Side-chain requirements for a nanobody against a Lactobacillales helix-turn-helix regulator

The site considered here, on a helix-turn-helix transcriptional regulator from Lactobacillales, poses a problem of mixed chemistry. Its aromatic side chains lie among charged ones on a largely helical surface, so a binder must cover the rings without stranding polar groups away from water. Everything said here about structure and binding derives from computation, not measurement.

Target sequence: MTDNTLISRIINLRESKDWSQAELGRRLGVEKSVMNKIENGTRKVSTDELAKLSKIFNVSSDYLLNGDDGYKREWDNSFEEVNDKLRVVAAHIDDDATEEDLEDILRYIEYRKNNPLKKKK

Starting nanobody: QVQLQESGGGVVGPGGSLRLACAFSGRTFSDYDMAWFRQTPGEERDFVAAIDAGGIITSYGDFVEGRFTITRDNAKNTVNLQMNFLKPEDTADYYCAASLRVGGTPTGLYWGQGTQVTVSS

Structure prediction before any mutation:
Amino acid sequence: MTDNTLISRIINLRESKDWSQAELGRRLGVEKSVMNKIENGTRKVSTDELAKLSKIFNVSSDYLLNGDDGYKREWDNSFEEVNDKLRVVAAHIDDDATEEDLEDILRYIEYRKNNPLKKKK
Amino acid sequence: QVQLQESGGGVVGPGGSLRLACAFSGRTFSDYDMAWFRQTPGEERDFVAAIDAGGIITSYGDFVEGRFTITRDNAKNTVNLQMNFLKPEDTADYYCAASLRVGGTPTGLYWGQGTQVTVSS
Repeated sequence: MTDNTLISRIINLRESKDWSQAELGRRLGVEKSVMNKIENGTRKVSTDELAKLSKIFNVSSDYLLNGDDGYKREWDNSFEEVNDKLRVVAAHIDDDATEEDLEDILRYIEYRKNNPLKKKK
Repeated sequence: QVQLQESGGGVVGPGGSLRLACAFSGRTFSDYDMAWFRQTPGEERDFVAAIDAGGIITSYGDFVEGRFTITRDNAKNTVNLQMNFLKPEDTADYYCAASLRVGGTPTGLYWGQGTQVTVSS
């Protein structure tokens, strides 16, 4: 009945990392008992929690919601979105910048979004 | 720098099998989602298969119909494509691809040089 569900994918991802429910709960910001209720289906995953799970497991929300079809779409569509983002960044960088330089810049941007600099002004 | 080197292509009769390999170097392989694409002259690349960095999420192009299996070995920095029950329609250049994902978002795309698979009738 619950095959290829959001819950089953969350459980599989947690187990693939050899994490306890308590460990995932800590990362998600919920108590172990709440994580247990999520995994047994008695408590819903919120939209905020879905976004955190996407970052925690480093997978898209489309995969979490839609499974293998969501992952396939990422390869079809995400290449175009990534290429568009790289084109925008390349417009601001010298023509000798490598794809690896651009990748490092994008990785740093994502890191900074999650670790903002101290506010000033 | 990310470098991808395909091997294992060749000529095989219909119904035969081939095992493609892609060696990854230059960066931390376990951070990258990996994929195979194929291309015939004058056409766009077709998605064949993908596997996530953790090795637990896979997806396949519709034409694969259960005939191919993607695997990865993070200790050896390789991804493989086992191709069974090959048809003349599978004749193409097969390309390994790598994509770095940060916070659930793909940030880069690298391609190998390709390896030719020919299924002669």

Residues are numbered sequentially along each chain, not by an antibody scheme. In the starting model, the nanobody's framework and complementarity-determining regions (CDRs) surround the target's Tyr71 and Trp75, while CDR3 reaches its Asn58 and Glu74. Each trial modifies the current lead, the best design so far, and is compared with it.

Trial 1. Ile51Tyr, in CDR2, leaves predicted binding essentially unchanged. The isoleucine's backbone hydrogen-bonds to the target's Tyr71, whereas the tyrosine only grazes that ring. Gains elsewhere, including a salt bridge from binder Asp31 to target Arg107, may offset the loss. The starting design remains the current lead.

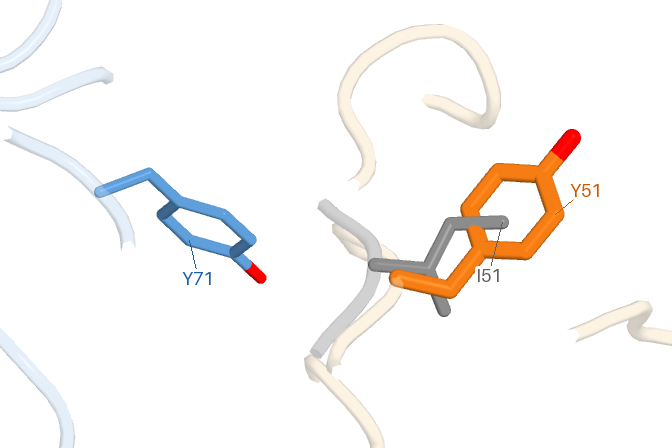
Ile51Tyr beside target Tyr71, with the old side chain gray, the new one orange and target residues blue. The close-ups each come from a single predicted structure, whose polar contacts are dashed; the description keeps to bonds found in a majority of the models.

Trial 2. Ser59Arg, also in CDR2, is predicted to bind far worse and is discarded. The serine hydrogen-bonds to the backbone of target Asp68 and lies against Tyr71 and Lys72. The variant cannot be placed reliably, plausibly because a long cation suits neither this confined space nor the neighbouring lysine.

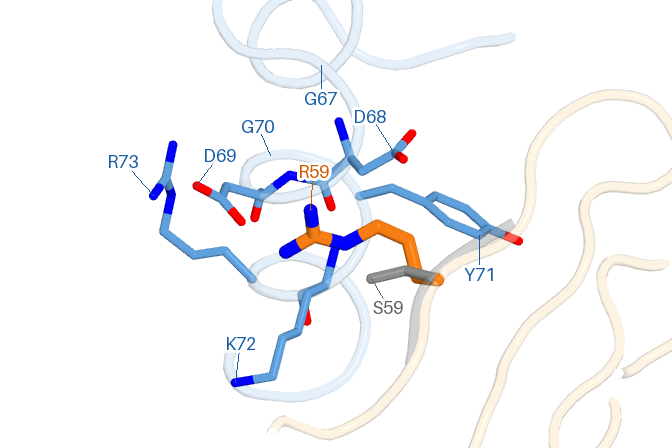
Ser59Arg laid onto the earlier pose, near target Asp68, Tyr71 and Lys72.

Trial 3. Pro106Val, in CDR3, is predicted to improve binding. The proline makes no persistent contact, but the valine rests against the target's Glu74 and Val82, and binder Arg101 gains a hydrogen bond to the backbone of target Asn58. The added nonpolar contact may help seat the loop, although some packing is lost in CDR1 and CDR2. This variant becomes the current lead.

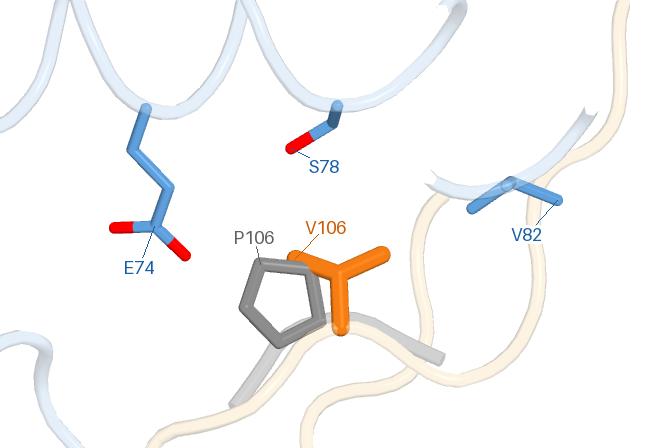
Pro106Val with target Glu74, Ser78 and Val82, the old binder laid onto the new pose.

Trial 4. Val102Arg makes the nanobody less likely to bind, by the model. Either side chain at this CDR3 position merely brushes target Asn58, so local contacts do not explain the result. The pose moves, however, and binder Arg27, Val106 and Leu109 lose their respective contacts with target Asp104, Glu74 and Phe79. Val102 stays.

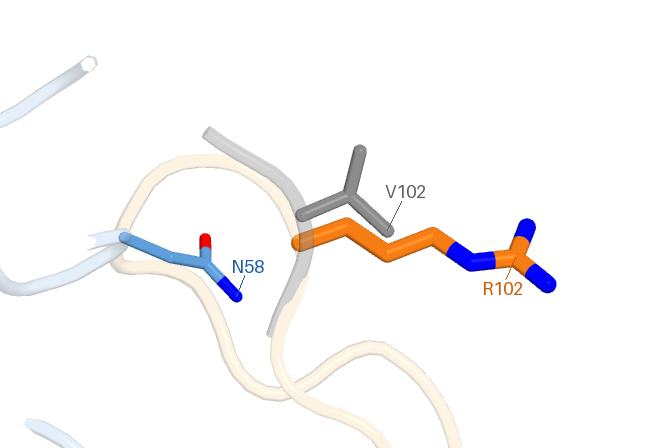
Val102Arg beside target Asn58.

Trial 5. Together, the CDR2 substitutions Ile51Val and Thr58Leu are predicted to impair binding severely. Val51 lacks the isoleucine's backbone hydrogen bond to target Tyr71. Leu58 packs against that ring, which the threonine scarcely reached, and bonds through its backbone to target Ser60. The repositioned nanobody also loses its Asp33 bond to Tyr71 and framework packing against target Trp75 and Phe79, apparently a poor exchange. Neither substitution is kept.

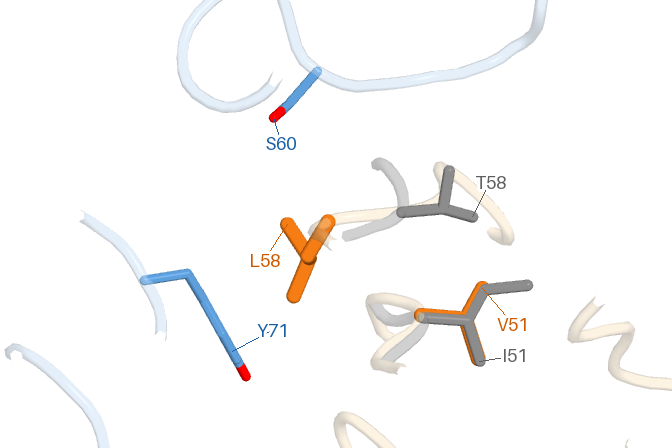
Thr58Leu and Ile51Val with target Ser60 and Tyr71, the old binder laid onto the new pose.

Trial 6. With Ala35Val in CDR1 and Val102Asn in CDR3, the design is predicted to bind much worse and is set aside. Ala35 lies against target Trp75, while Val102 has only marginal contact with target Asn58. No dependable pose emerges for the variant. A branched valine could crowd the indole ring, but its effect cannot be separated from the asparagine's.

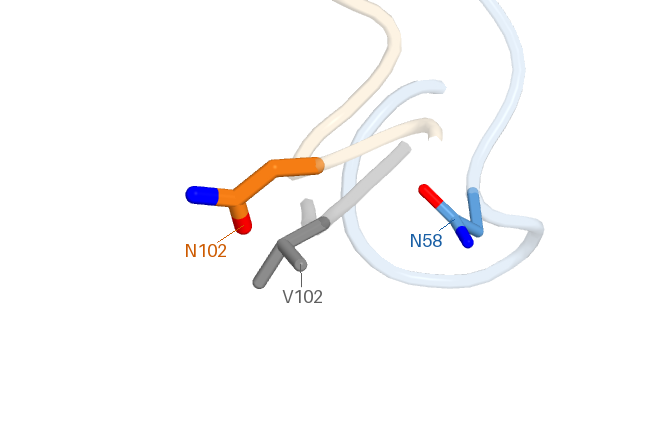
Val102Asn laid onto the earlier pose, beside target Asn58.

Trial 7. The CDR3 pair Ser99Met and Val102Ile is predicted to bind better. Where the serine touched only target Trp75, the methionine spans Trp75 and Glu74; Ile102, like the valine, just skims target Asn58. As the pose adjusts, binder Ala97 meets Trp75, although the salt bridge from binder Arg27 to target Asp104 disappears. A flexible, nonpolar chain plausibly covers the indole well, but neither substitution is tested alone. Both enter the current lead.

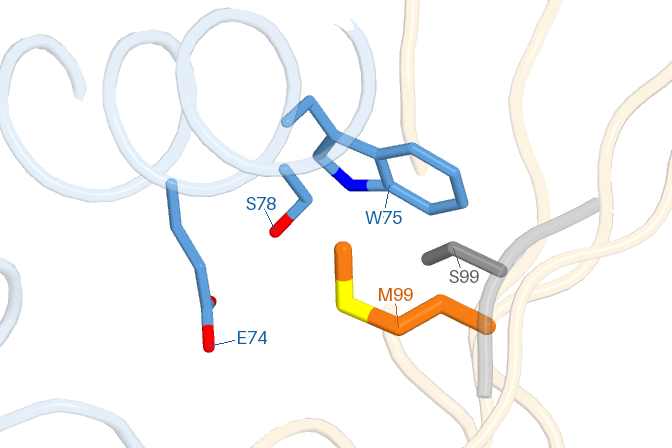
Ser99Met with target Glu74, Trp75 and Ser78.

Trial 8. Ala97Tyr with Leu109Phe, both in CDR3, is far less likely to bind, by the model. Ala97 and Leu109 each pack against the target's Trp75 and Phe79, with the leucine also reaching Ser78. In the altered pose, Tyr97 retains only Phe79, and Phe109 moves to target Val82. The added rings seem too bulky to share this surface, and the pair is dropped.

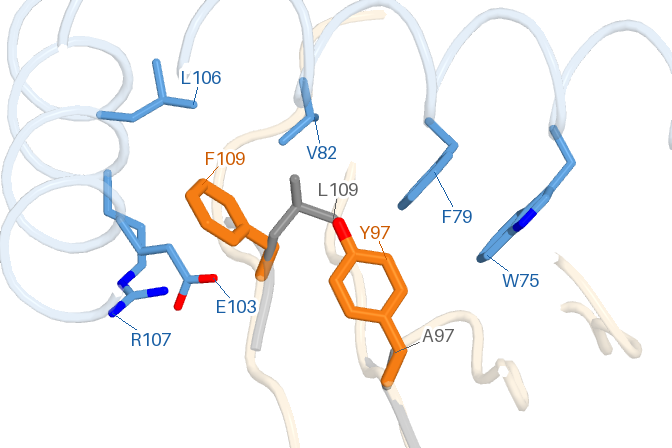
Leu109Phe and Ala97Tyr near target Trp75, Phe79 and Val82, the old binder laid onto the new pose.

Trial 9. Arg101Tyr and Gly103Ser, again in CDR3, are predicted to impair binding greatly and are not adopted. Tyr101 keeps a backbone hydrogen bond to target Asn58 and touches target Ser60 and Glu74, but loses the arginine's salt bridge to Glu74 and its bond to the Asn58 backbone. Ser103 gives up the glycine's backbone bond to Asn58 and leans on target Lys55 as the pose changes. Weakened polar anchoring is a likely cause.

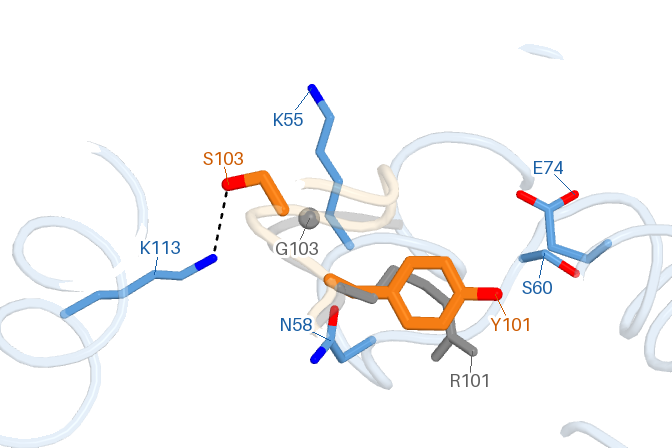
Arg101Tyr and Gly103Ser near target Lys55, Asn58, Ser60 and Glu74, the old binder laid onto the new pose.

Trial 10. Asp33Trp, in CDR1, is predicted to bind far worse. The aspartate both packs against and hydrogen-bonds to target Tyr71, whereas the tryptophan variant yields no credible complex. An indole cannot accept a hydrogen bond as a carboxylate does, and it probably lacks room here. Asp33 is retained.

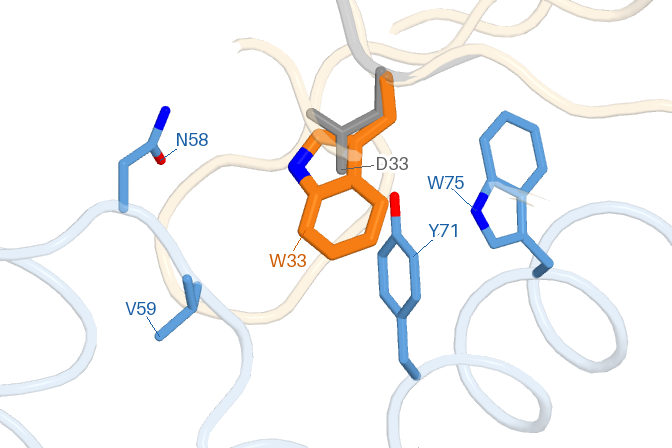
Asp33Trp laid onto the earlier pose, near target Tyr71 and Trp75.

Trial 11. Combining Arg101Leu and Leu109Gln in CDR3 makes the design much less likely to bind, by the model, and the current lead stands. Leucine cannot reproduce the arginine's salt bridge to target Glu74, and glutamine puts an amide where Leu109 covered target Trp75 and Phe79. Either mismatch could be responsible, but the variant has no reliable pose to examine.

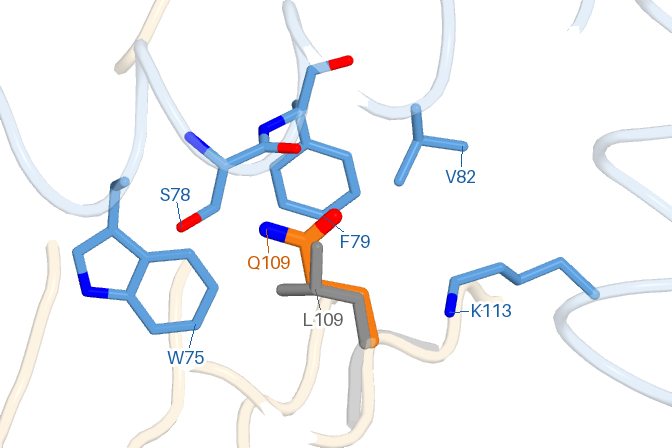
Leu109Gln laid onto the earlier pose, near target Trp75, Ser78 and Phe79.

Trial 12. Ile56Gly in CDR2, with Met99Lys in CDR3, is predicted to impair binding. Glycine forfeits the isoleucine's packing against target Ser16. Lys99 preserves the methionine's contacts, adding a salt bridge to target Glu74 and a hydrogen bond to target Ser78. These gains may be outweighed by lost packing, which extends to binder Asp33 and Val106, or by the cost of partly burying a charge. Both substitutions are rejected.

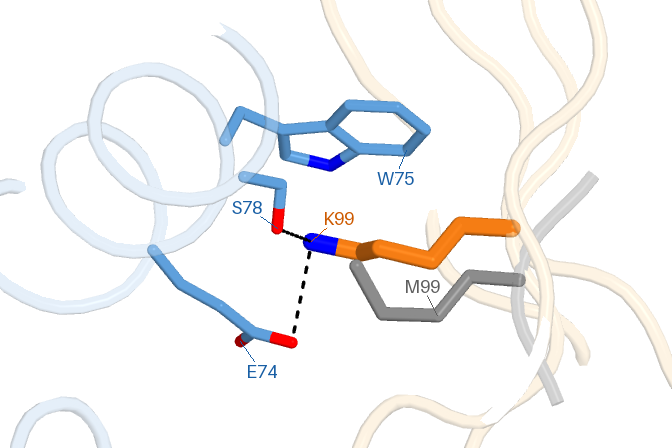
Met99Lys with target Glu74, Trp75 and Ser78.

Trial 13. The design carrying Gly104Ser and Leu109Pro in CDR3 is predicted to bind much worse and is abandoned. Ser104 loses the glycine's backbone hydrogen bond to target Asn58, and binder Arg101 and Gly103 lose theirs too. Pro109 touches target Phe79 but, unlike the leucine, not Trp75 or Ser78. Both substitutions restrict the backbone and may reshape the loop; new contacts with target Glu100 and Glu103 in the displaced pose do not compensate.

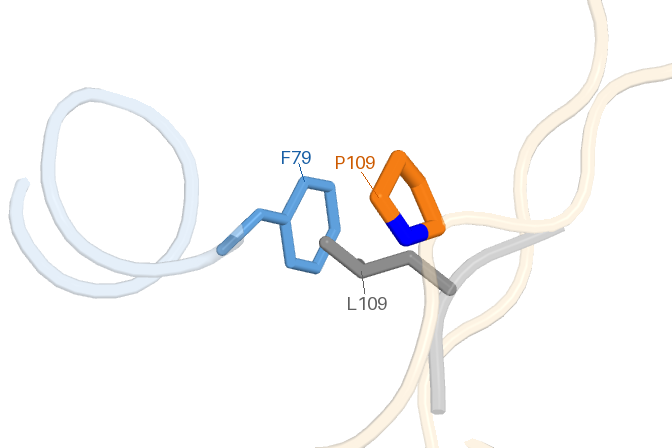
Leu109Pro beside target Phe79, the old binder laid onto the new pose.

Trial 14. Ile51Tyr in CDR2, with the reversion Val106Pro in CDR3, is predicted to improve binding. Tyr51 again trades a backbone hydrogen bond for a glancing contact with target Tyr71. Whereas Val106 touched only target Glu74, Pro106 also packs against target Ser78 and Glu81 and bonds through its backbone to target Lys85. Binder Arg27 regains its salt bridge to target Asp104, albeit near the like-charged Arg107, while binder Phe37 leaves target Phe79. Neither Tyr51 nor Pro106 was advantageous earlier, so the benefit seems to depend on context, perhaps the CDR3 now bearing Met99 and Ile102. The pair joins the current lead.

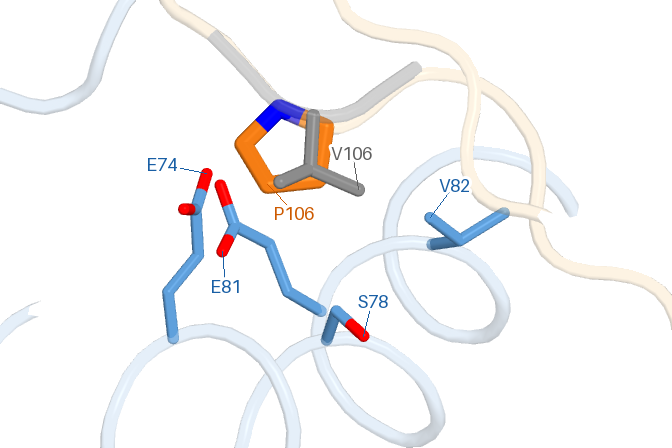
Val106Pro with target Glu74, Ser78, Glu81 and Val82, the old binder laid onto the new pose.

Trial 15. Ile57Phe in CDR2 and Thr107Gln in CDR3 give a design that is predicted to bind worse. Phe57 adds target Val59 to the isoleucine's contacts with Tyr63 and Tyr71. Gln107, however, loses the threonine's close fit against target Leu106, Arg107 and Glu110, and binder Asp52 no longer bonds to Tyr71. These losses may outweigh the extra aromatic packing. Neither substitution is carried forward.

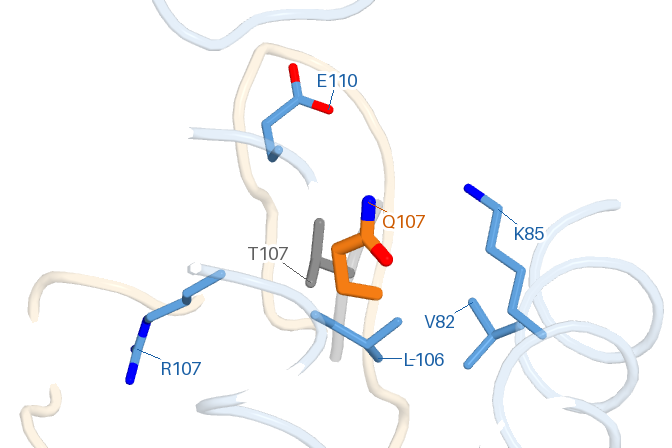
Thr107Gln near target Val82, Lys85, Leu106, Arg107 and Glu110.

The best design overall is that of trial 14. It differs from the start by Ile51Tyr, Ser99Met and Val102Ile, has a confidently modelled interface, and is predicted to bind far better.

Final nanobody: QVQLQESGGGVVGPGGSLRLACAFSGRTFSDYDMAWFRQTPGEERDFVAAYDAGGIITSYGDFVEGRFTITRDNAKNTVNLQMNFLKPEDTADYYCAAMLRIGGTPTGLYWGQGTQVTVSS

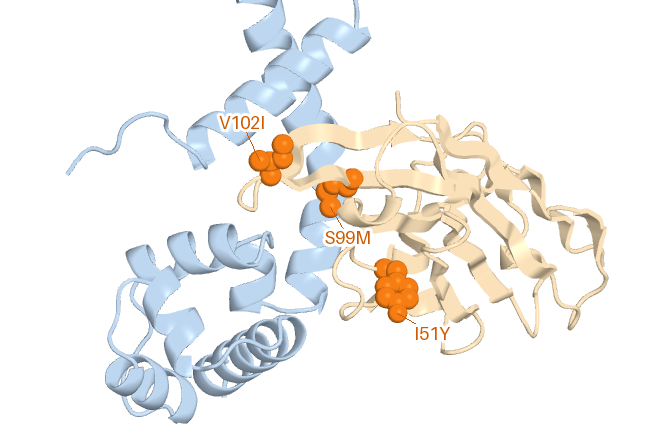
The final complex, with the target pale blue, the binder pale orange and side chains that differ from the start as orange spheres.

The predictions favor a close, nonpolar fit around the target's Trp75, supplied by binder Ala35, Phe37, Phe47, Ala50, Ala97, Met99 and Leu109, the last also covering target Phe79. Around target Tyr71, they favor compact polar residues at binder positions 33 and 59, with isoleucine at 57. CDR3 is best served by Arg101 paired with target Glu74, and by Gly103 and Gly104 offering their backbones to target Asn58. In the final model, binder Ile102 and Thr107 also pack against target Arg107 and Glu110, while the choice between proline and valine at binder position 106 depends on context.

The predictions argue against tryptophan at binder position 33 and arginine at 59 or 102. Less certainly, because the substitutions came in pairs, they discourage extra bulk or charge beside target Trp75, stripping the side chain from binder Ile56, and replacing binder Arg101, Leu109 or the glycines at 103 and 104.